Side-chain replacements in a minibinder for Staphylococcus DNA polymerase III subunit delta

Target, Staphylococcus DNA polymerase III subunit delta: NRSLEHNLFLLTEYIQKNNKVKAIQLVKDLIAMKEEPIKLLALITSNYRLFYQSKILSQKGYSGQQIAKTINVHPYRVKLALNQARHYHLESLLNIIDSCAETDYKLKSSYMDKQLILELFILSL

Starting binder: DDEDDFSSEELREFLEAVVDLFLNDEENGLYDDPEDREALKEVLIDGAEYLGDDELKEEIENA

All structures and binding outcomes here were predicted from modeled complexes, not measured.

The first design replaced L with F at position 40, in the binder's second helix, and predicted binding was improved. L40 had only grazed target F9 and N83, whereas F40 rested against F9. The larger aromatic side chain probably reached a hydrophobic surface that leucine covered poorly. This design became the current lead.

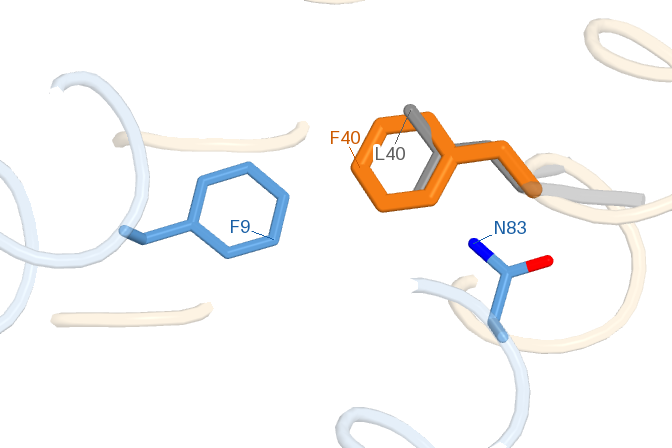
L to F at position 40 near target F9 and N83, with the old side chain in gray, the new one in orange and target residues in blue. The close-ups each come from a single predicted structure, whose polar contacts are dashed; a bond that most other predictions lack is treated as absent in the text.

Design 2 combined V to F at position 18, E to I at position 35 and F to Y at position 40. It was expected to be a much weaker binder than the current lead. V18 and F40 had both leaned on target F9, and E35 had formed a salt bridge with target R86. The new complex could not be modeled reliably, so crowding around F9 and loss of the charge pair were only possible causes.

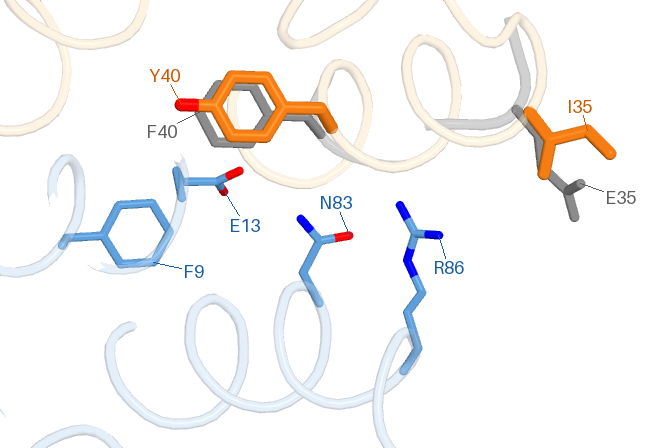
F to Y at position 40 and E to I at position 35, with target F9, E13, N83 and R86.

Design 3 made D to E at position 2 and E to D at position 3, in the binder's N-terminal loop. Predicted binding was reduced. Position 2 brushed target N72 both before and after, while position 3 lost a faint contact with target H74. Both charges were preserved, and such marginal contacts did little to explain the result.

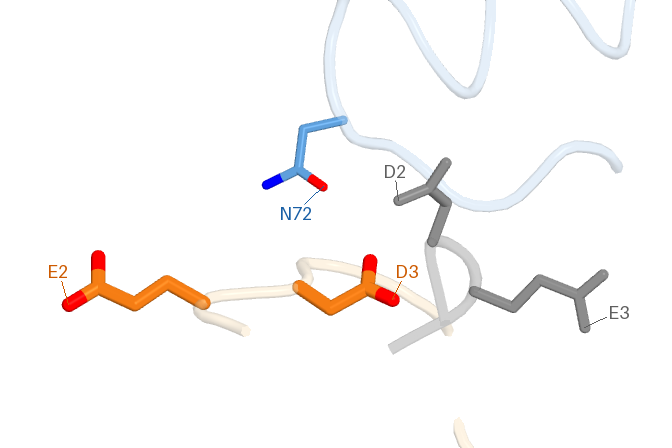
D to E at position 2 and E to D at position 3 near target N72, with the old binder overlaid on the new pose.

F to H at position 6, in the same loop, was predicted to be deleterious. The phenylalanine had lain against target E5, H74 and R77, but the histidine found no lasting partner. A new contact between binder L15 and target Y76 apparently did not compensate. This suggested that the site favored a large nonpolar ring over a smaller polar one.

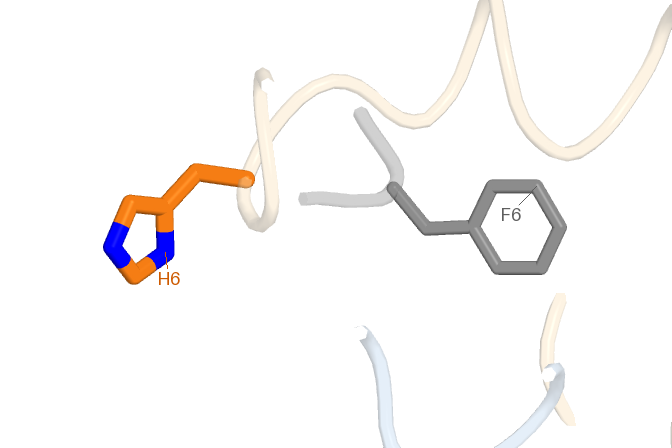
F to H at position 6, with the old binder overlaid on the new pose.

Design 5 changed the second helix with E to D at position 35, D to E at position 46 and Y to N at position 50. Predicted binding was far weaker. In the current lead, E35 and D46 formed salt bridges with target R86 and K79, respectively, and Y50 lay against target H74 and hydrogen-bonded to it. Altered reach of the acids or loss of the ring could have mattered, but no dependable structure emerged to tell them apart.

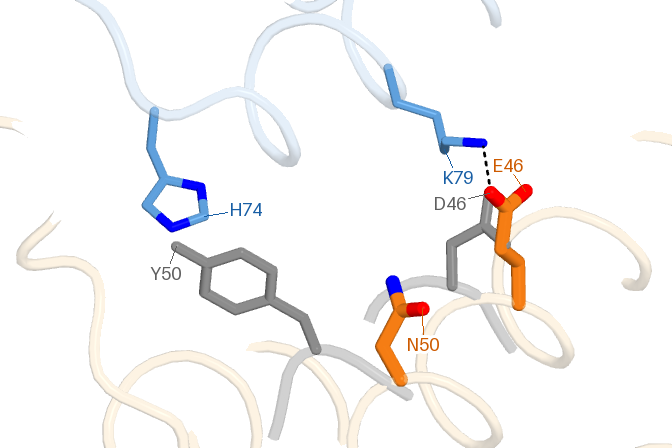
D to E at position 46 and Y to N at position 50, with target H74 and K79.

With D to P at position 46 alone, predicted binding was sharply reduced, and the binder's placement became uncertain. Proline could not preserve the salt bridge to target K79. It also lacks the backbone NH needed for helical hydrogen bonding, so it may have distorted the second helix.

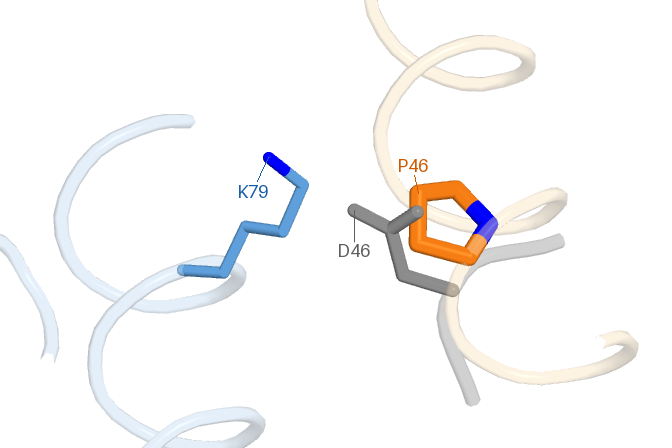
D to P at position 46 beside target K79.

Design 7 carried F to A at position 14, V to F at position 18 and F to L at position 40, and was expected to be a far weaker binder. Binder F14, in the first helix, had nestled among target E5, H6, F9 and L80, while V18 and F40 also met F9. No trustworthy complex was obtained. Removing two rings and adding one elsewhere plausibly spoiled the fit around F9.

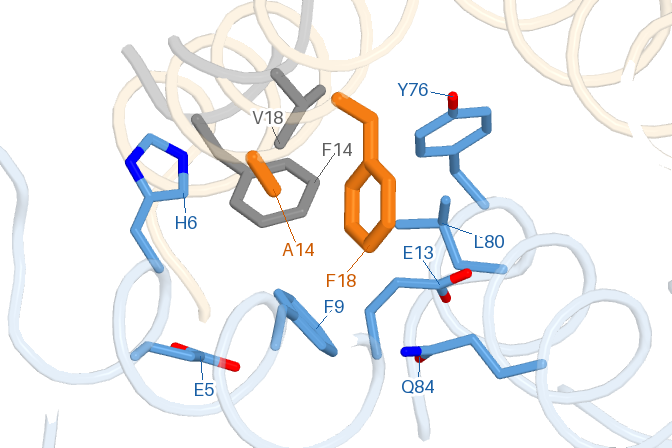
F to A at position 14 and V to F at position 18, with target residues including E5, H6, F9 and L80.

Together, E to L at position 3, F to A at position 14 and L to V at position 30 were predicted to be strongly deleterious. E3 had hardly engaged the target. L30, in the loop between the helices, had sat against target E13, Y14 and K17, with a backbone hydrogen bond to K17. Shrinking positions 14 and 30 probably cost buried surface, though the model was too uncertain to show it.

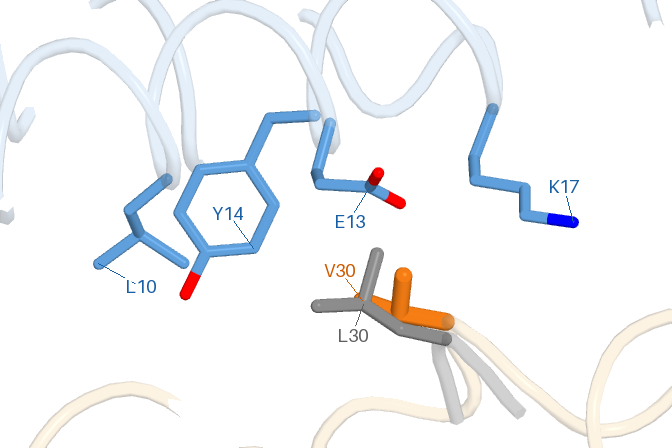
L to V at position 30, with target L10, E13, Y14 and K17.

Predicted binding was much weaker after E to replace L, that is L to E at position 44, in the second helix. L44 had only skimmed target Y76, so losing that contact hardly explained why the design had no well-defined bound position. A charge in these largely hydrophobic surroundings may have disturbed the interface or the binder's own core.

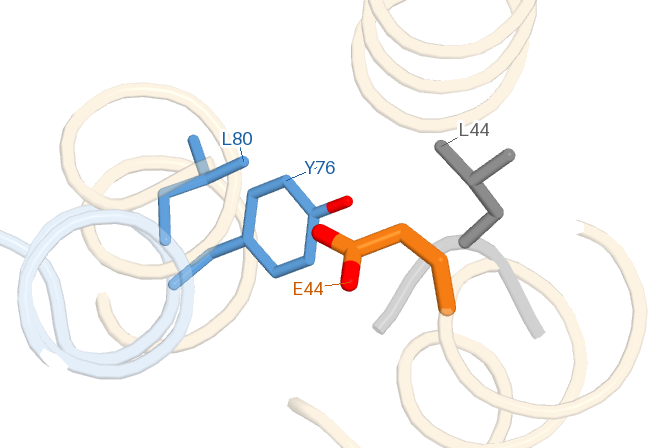
L to E at position 44, overlaid on the earlier pose near target Y76 and L80.

Design 10 paired F to A at position 6 with L to F at position 44, and predicted binding was reduced. Like histidine, alanine lost the contacts with target E5, H74 and R77, and F44 merely brushed target F9, Y76 and L80. Binder L11 picked up H74 and R77, and binder F14 picked up R77. However, the binder's connecting loop lost hydrogen bonds from N28 to target K22 and from Y31 to target E13, along with L30's packing against K17.

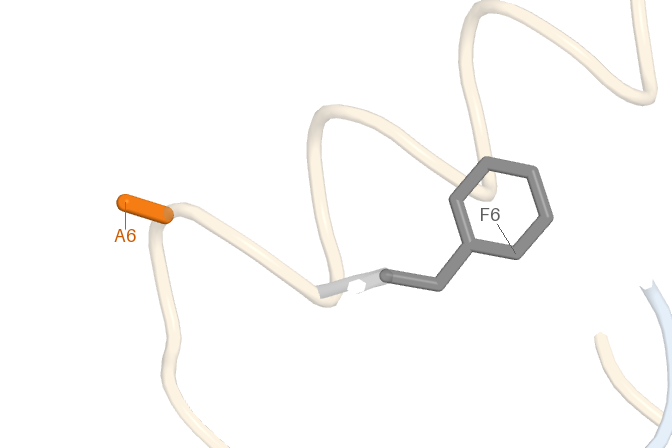
F to A at position 6, with the old binder overlaid on the new pose.

Design 11 introduced E to H at position 3, F to K at position 14 and F to Y at position 40. It was expected to be a much weaker binder, and no reliable arrangement was found. Lysine would bring a charge to where binder F14 had covered target F9 and L80, and tyrosine would add a hydroxyl near F9. Either could have been costly, but neither was tested alone.

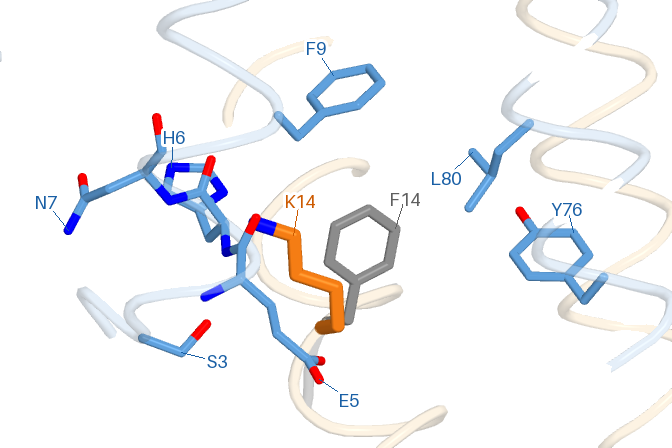
F to K at position 14, overlaid on the earlier pose near target residues including E5, H6, F9 and L80.

E to R at position 3 with E to P at position 13 gave weaker predicted binding. Position 3 lost its slight touch on target H74, and position 13 had no persistent target contact with either residue. The contacts explained little, although proline may have destabilized the first helix.

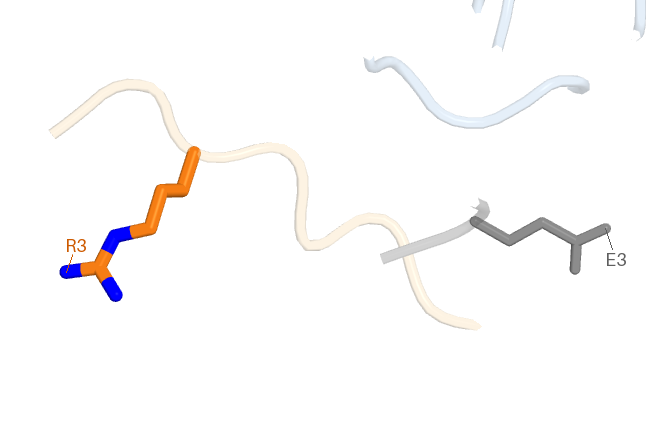
E to R at position 3, with the old binder overlaid on the new pose.

On its own, L to K at position 30 was predicted to be highly deleterious, and the complex was left poorly defined. Leucine had offered a branched hydrophobic surface to target E13, Y14 and K17. Lysine might have paired with E13, but it would also have placed a positive charge near target K17 and K22. The site seemed to prefer leucine's nonpolar bulk.

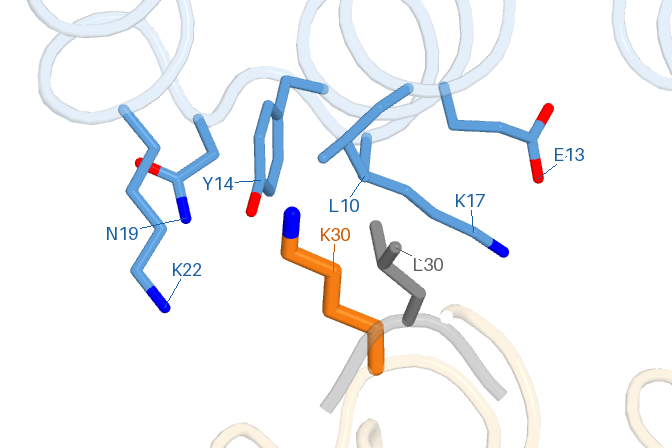
L to K at position 30, overlaid on the earlier pose near target residues including E13, Y14, K17 and K22.

Design 14 made D to F at position 4 and A to D at position 39, and predicted binding was stronger. D4 had had no consistent partner, whereas F4 settled against target L43 and R77 and made a backbone hydrogen bond to R77. In the second helix, D39 kept alanine's contact with target R86 and added a salt bridge. Either the added nonpolar surface or the charge pair could have helped, and both were carried into the current lead.

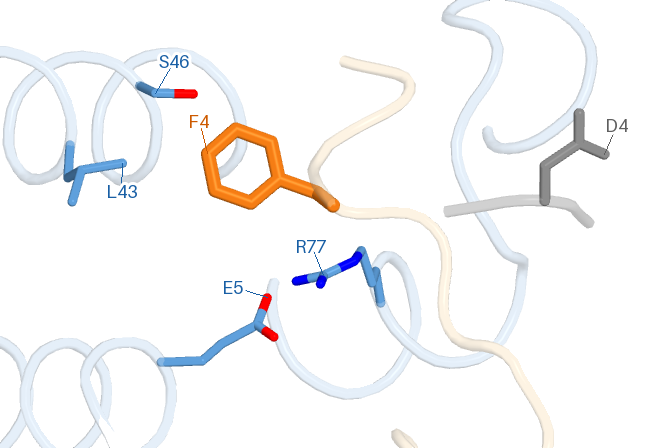
D to F at position 4 with target E5, L43, S46 and R77, with the old binder overlaid on the new pose.

L to I at position 21 and V to I at position 43 were jointly predicted to be beneficial. I21 met target L10 just as leucine had. I43 kept the backbone hydrogen bond to target Y76 and the packing with Y76 and N83, but lost K79 and L80. Binder F4, D5 and L11 gained contacts with target A68, V73 and H74, respectively, while hydrogen bonds from binder N28 to K22 and D36 to H87 disappeared. This mixed exchange gave no clear reason for the gain. Both isoleucines joined the current lead.

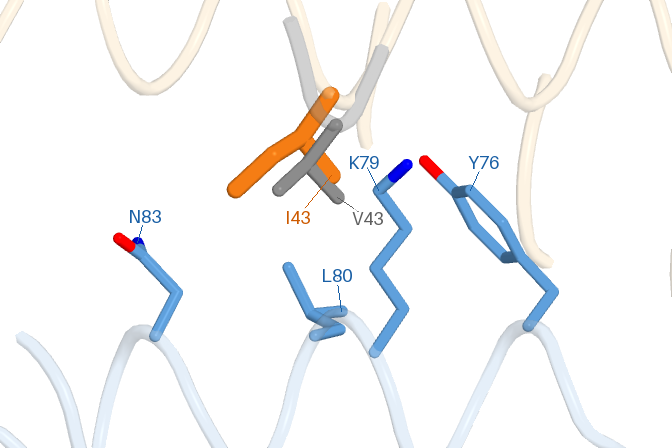
V to I at position 43, with target Y76, K79, L80 and N83.

Design 16 combined A to E at position 17 with F to L at position 40, and predicted binding was greatly reduced. In the first helix, E17 kept alanine's contact with target H6 and added hydrogen bonds to target S3. F40 had by now engaged both target F9 and L80, but leucine only grazed L80. Binder I21 and I43 gained some packing, while F14 lost its packing with target H6 and D46 with target K79. Given the first design, losing the ring at position 40 was the likelier cause.

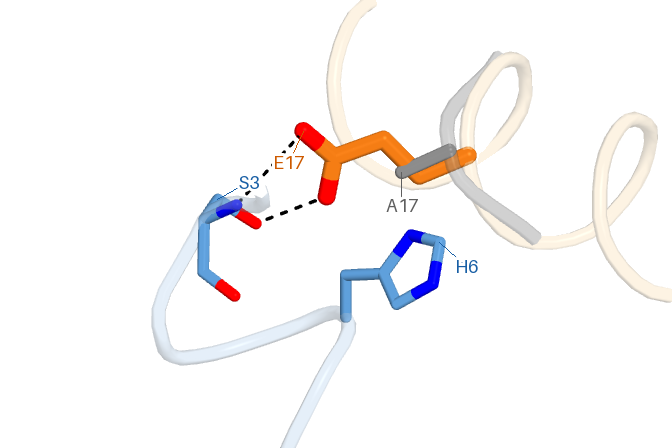
A to E at position 17, with target S3 and H6.

Design 17 made S to E at position 8, L to F at position 15 and A to E at position 17, all in the first helix. It was expected to be a stronger binder than the current lead, and took its place. E8 formed a hydrogen bond to target H74 that serine had lacked, F15 offered a ring to target Y76 in place of leucine, and E17 stayed against target H6. Binder N28 regained its hydrogen bond to K22, and Y31 and I43 gained packing with target E13 and K79. No single replacement could be credited, but E17 was evidently tolerable alongside F40.

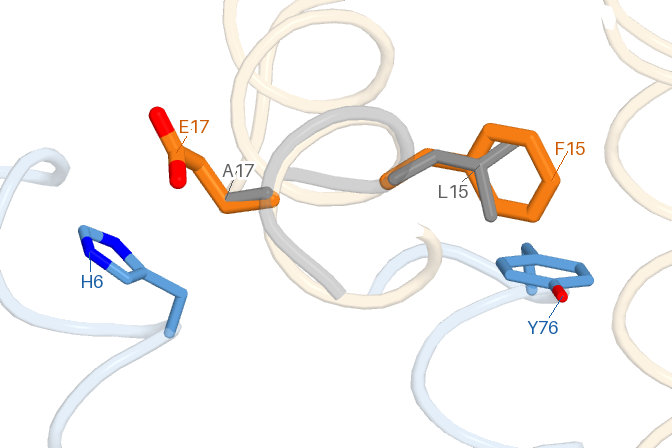
L to F at position 15 and A to E at position 17, with target H6 and Y76.

Design 17 was the best overall, carrying F4, E8, F15, E17, I21, D39, F40 and I43. Its complex was modeled with confidence, and predicted binding was far stronger than for the starting binder.

Final binder: DDEFDFSEEELREFFEEVVDIFLNDEENGLYDDPEDREDFKEILIDGAEYLGDDELKEEIENA

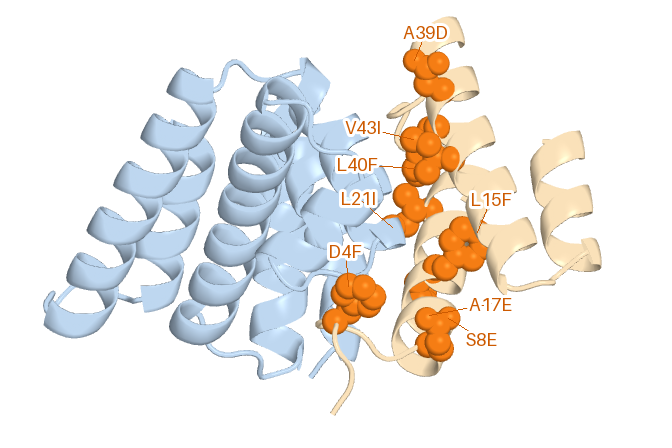
The final complex, with the target in pale blue, the binder in pale orange and side chains that differ from the start as orange spheres.

Overall, the predictions favored hydrophobic coverage of target F9, L80 and Y76. Phenylalanine at binder position 40 had the most direct support, and the best design surrounded it with F14, F15, V18 and I43. The loops did best with phenylalanine at position 6, against target E5 and R77, and leucine at position 30, against target E13, Y14 and K17. Binder F4, which ended up along target A68 and N72 to P75, was favored only as part of a pair of replacements.

Around that nonpolar center, the favored design matched the target's basic residues with acids: D5 with R77, E10 with R2, D36 with K17 and R86, D39 with R86, and D46 with K79. Binder E8, N28 and Y31 added hydrogen bonds. The predictions argued against histidine at position 6, lysine at 30, glutamate at 44 and proline at 46. Designs that gave up phenylalanine at 14 or 40, or enlarged V18, also fared poorly, though always with other replacements present.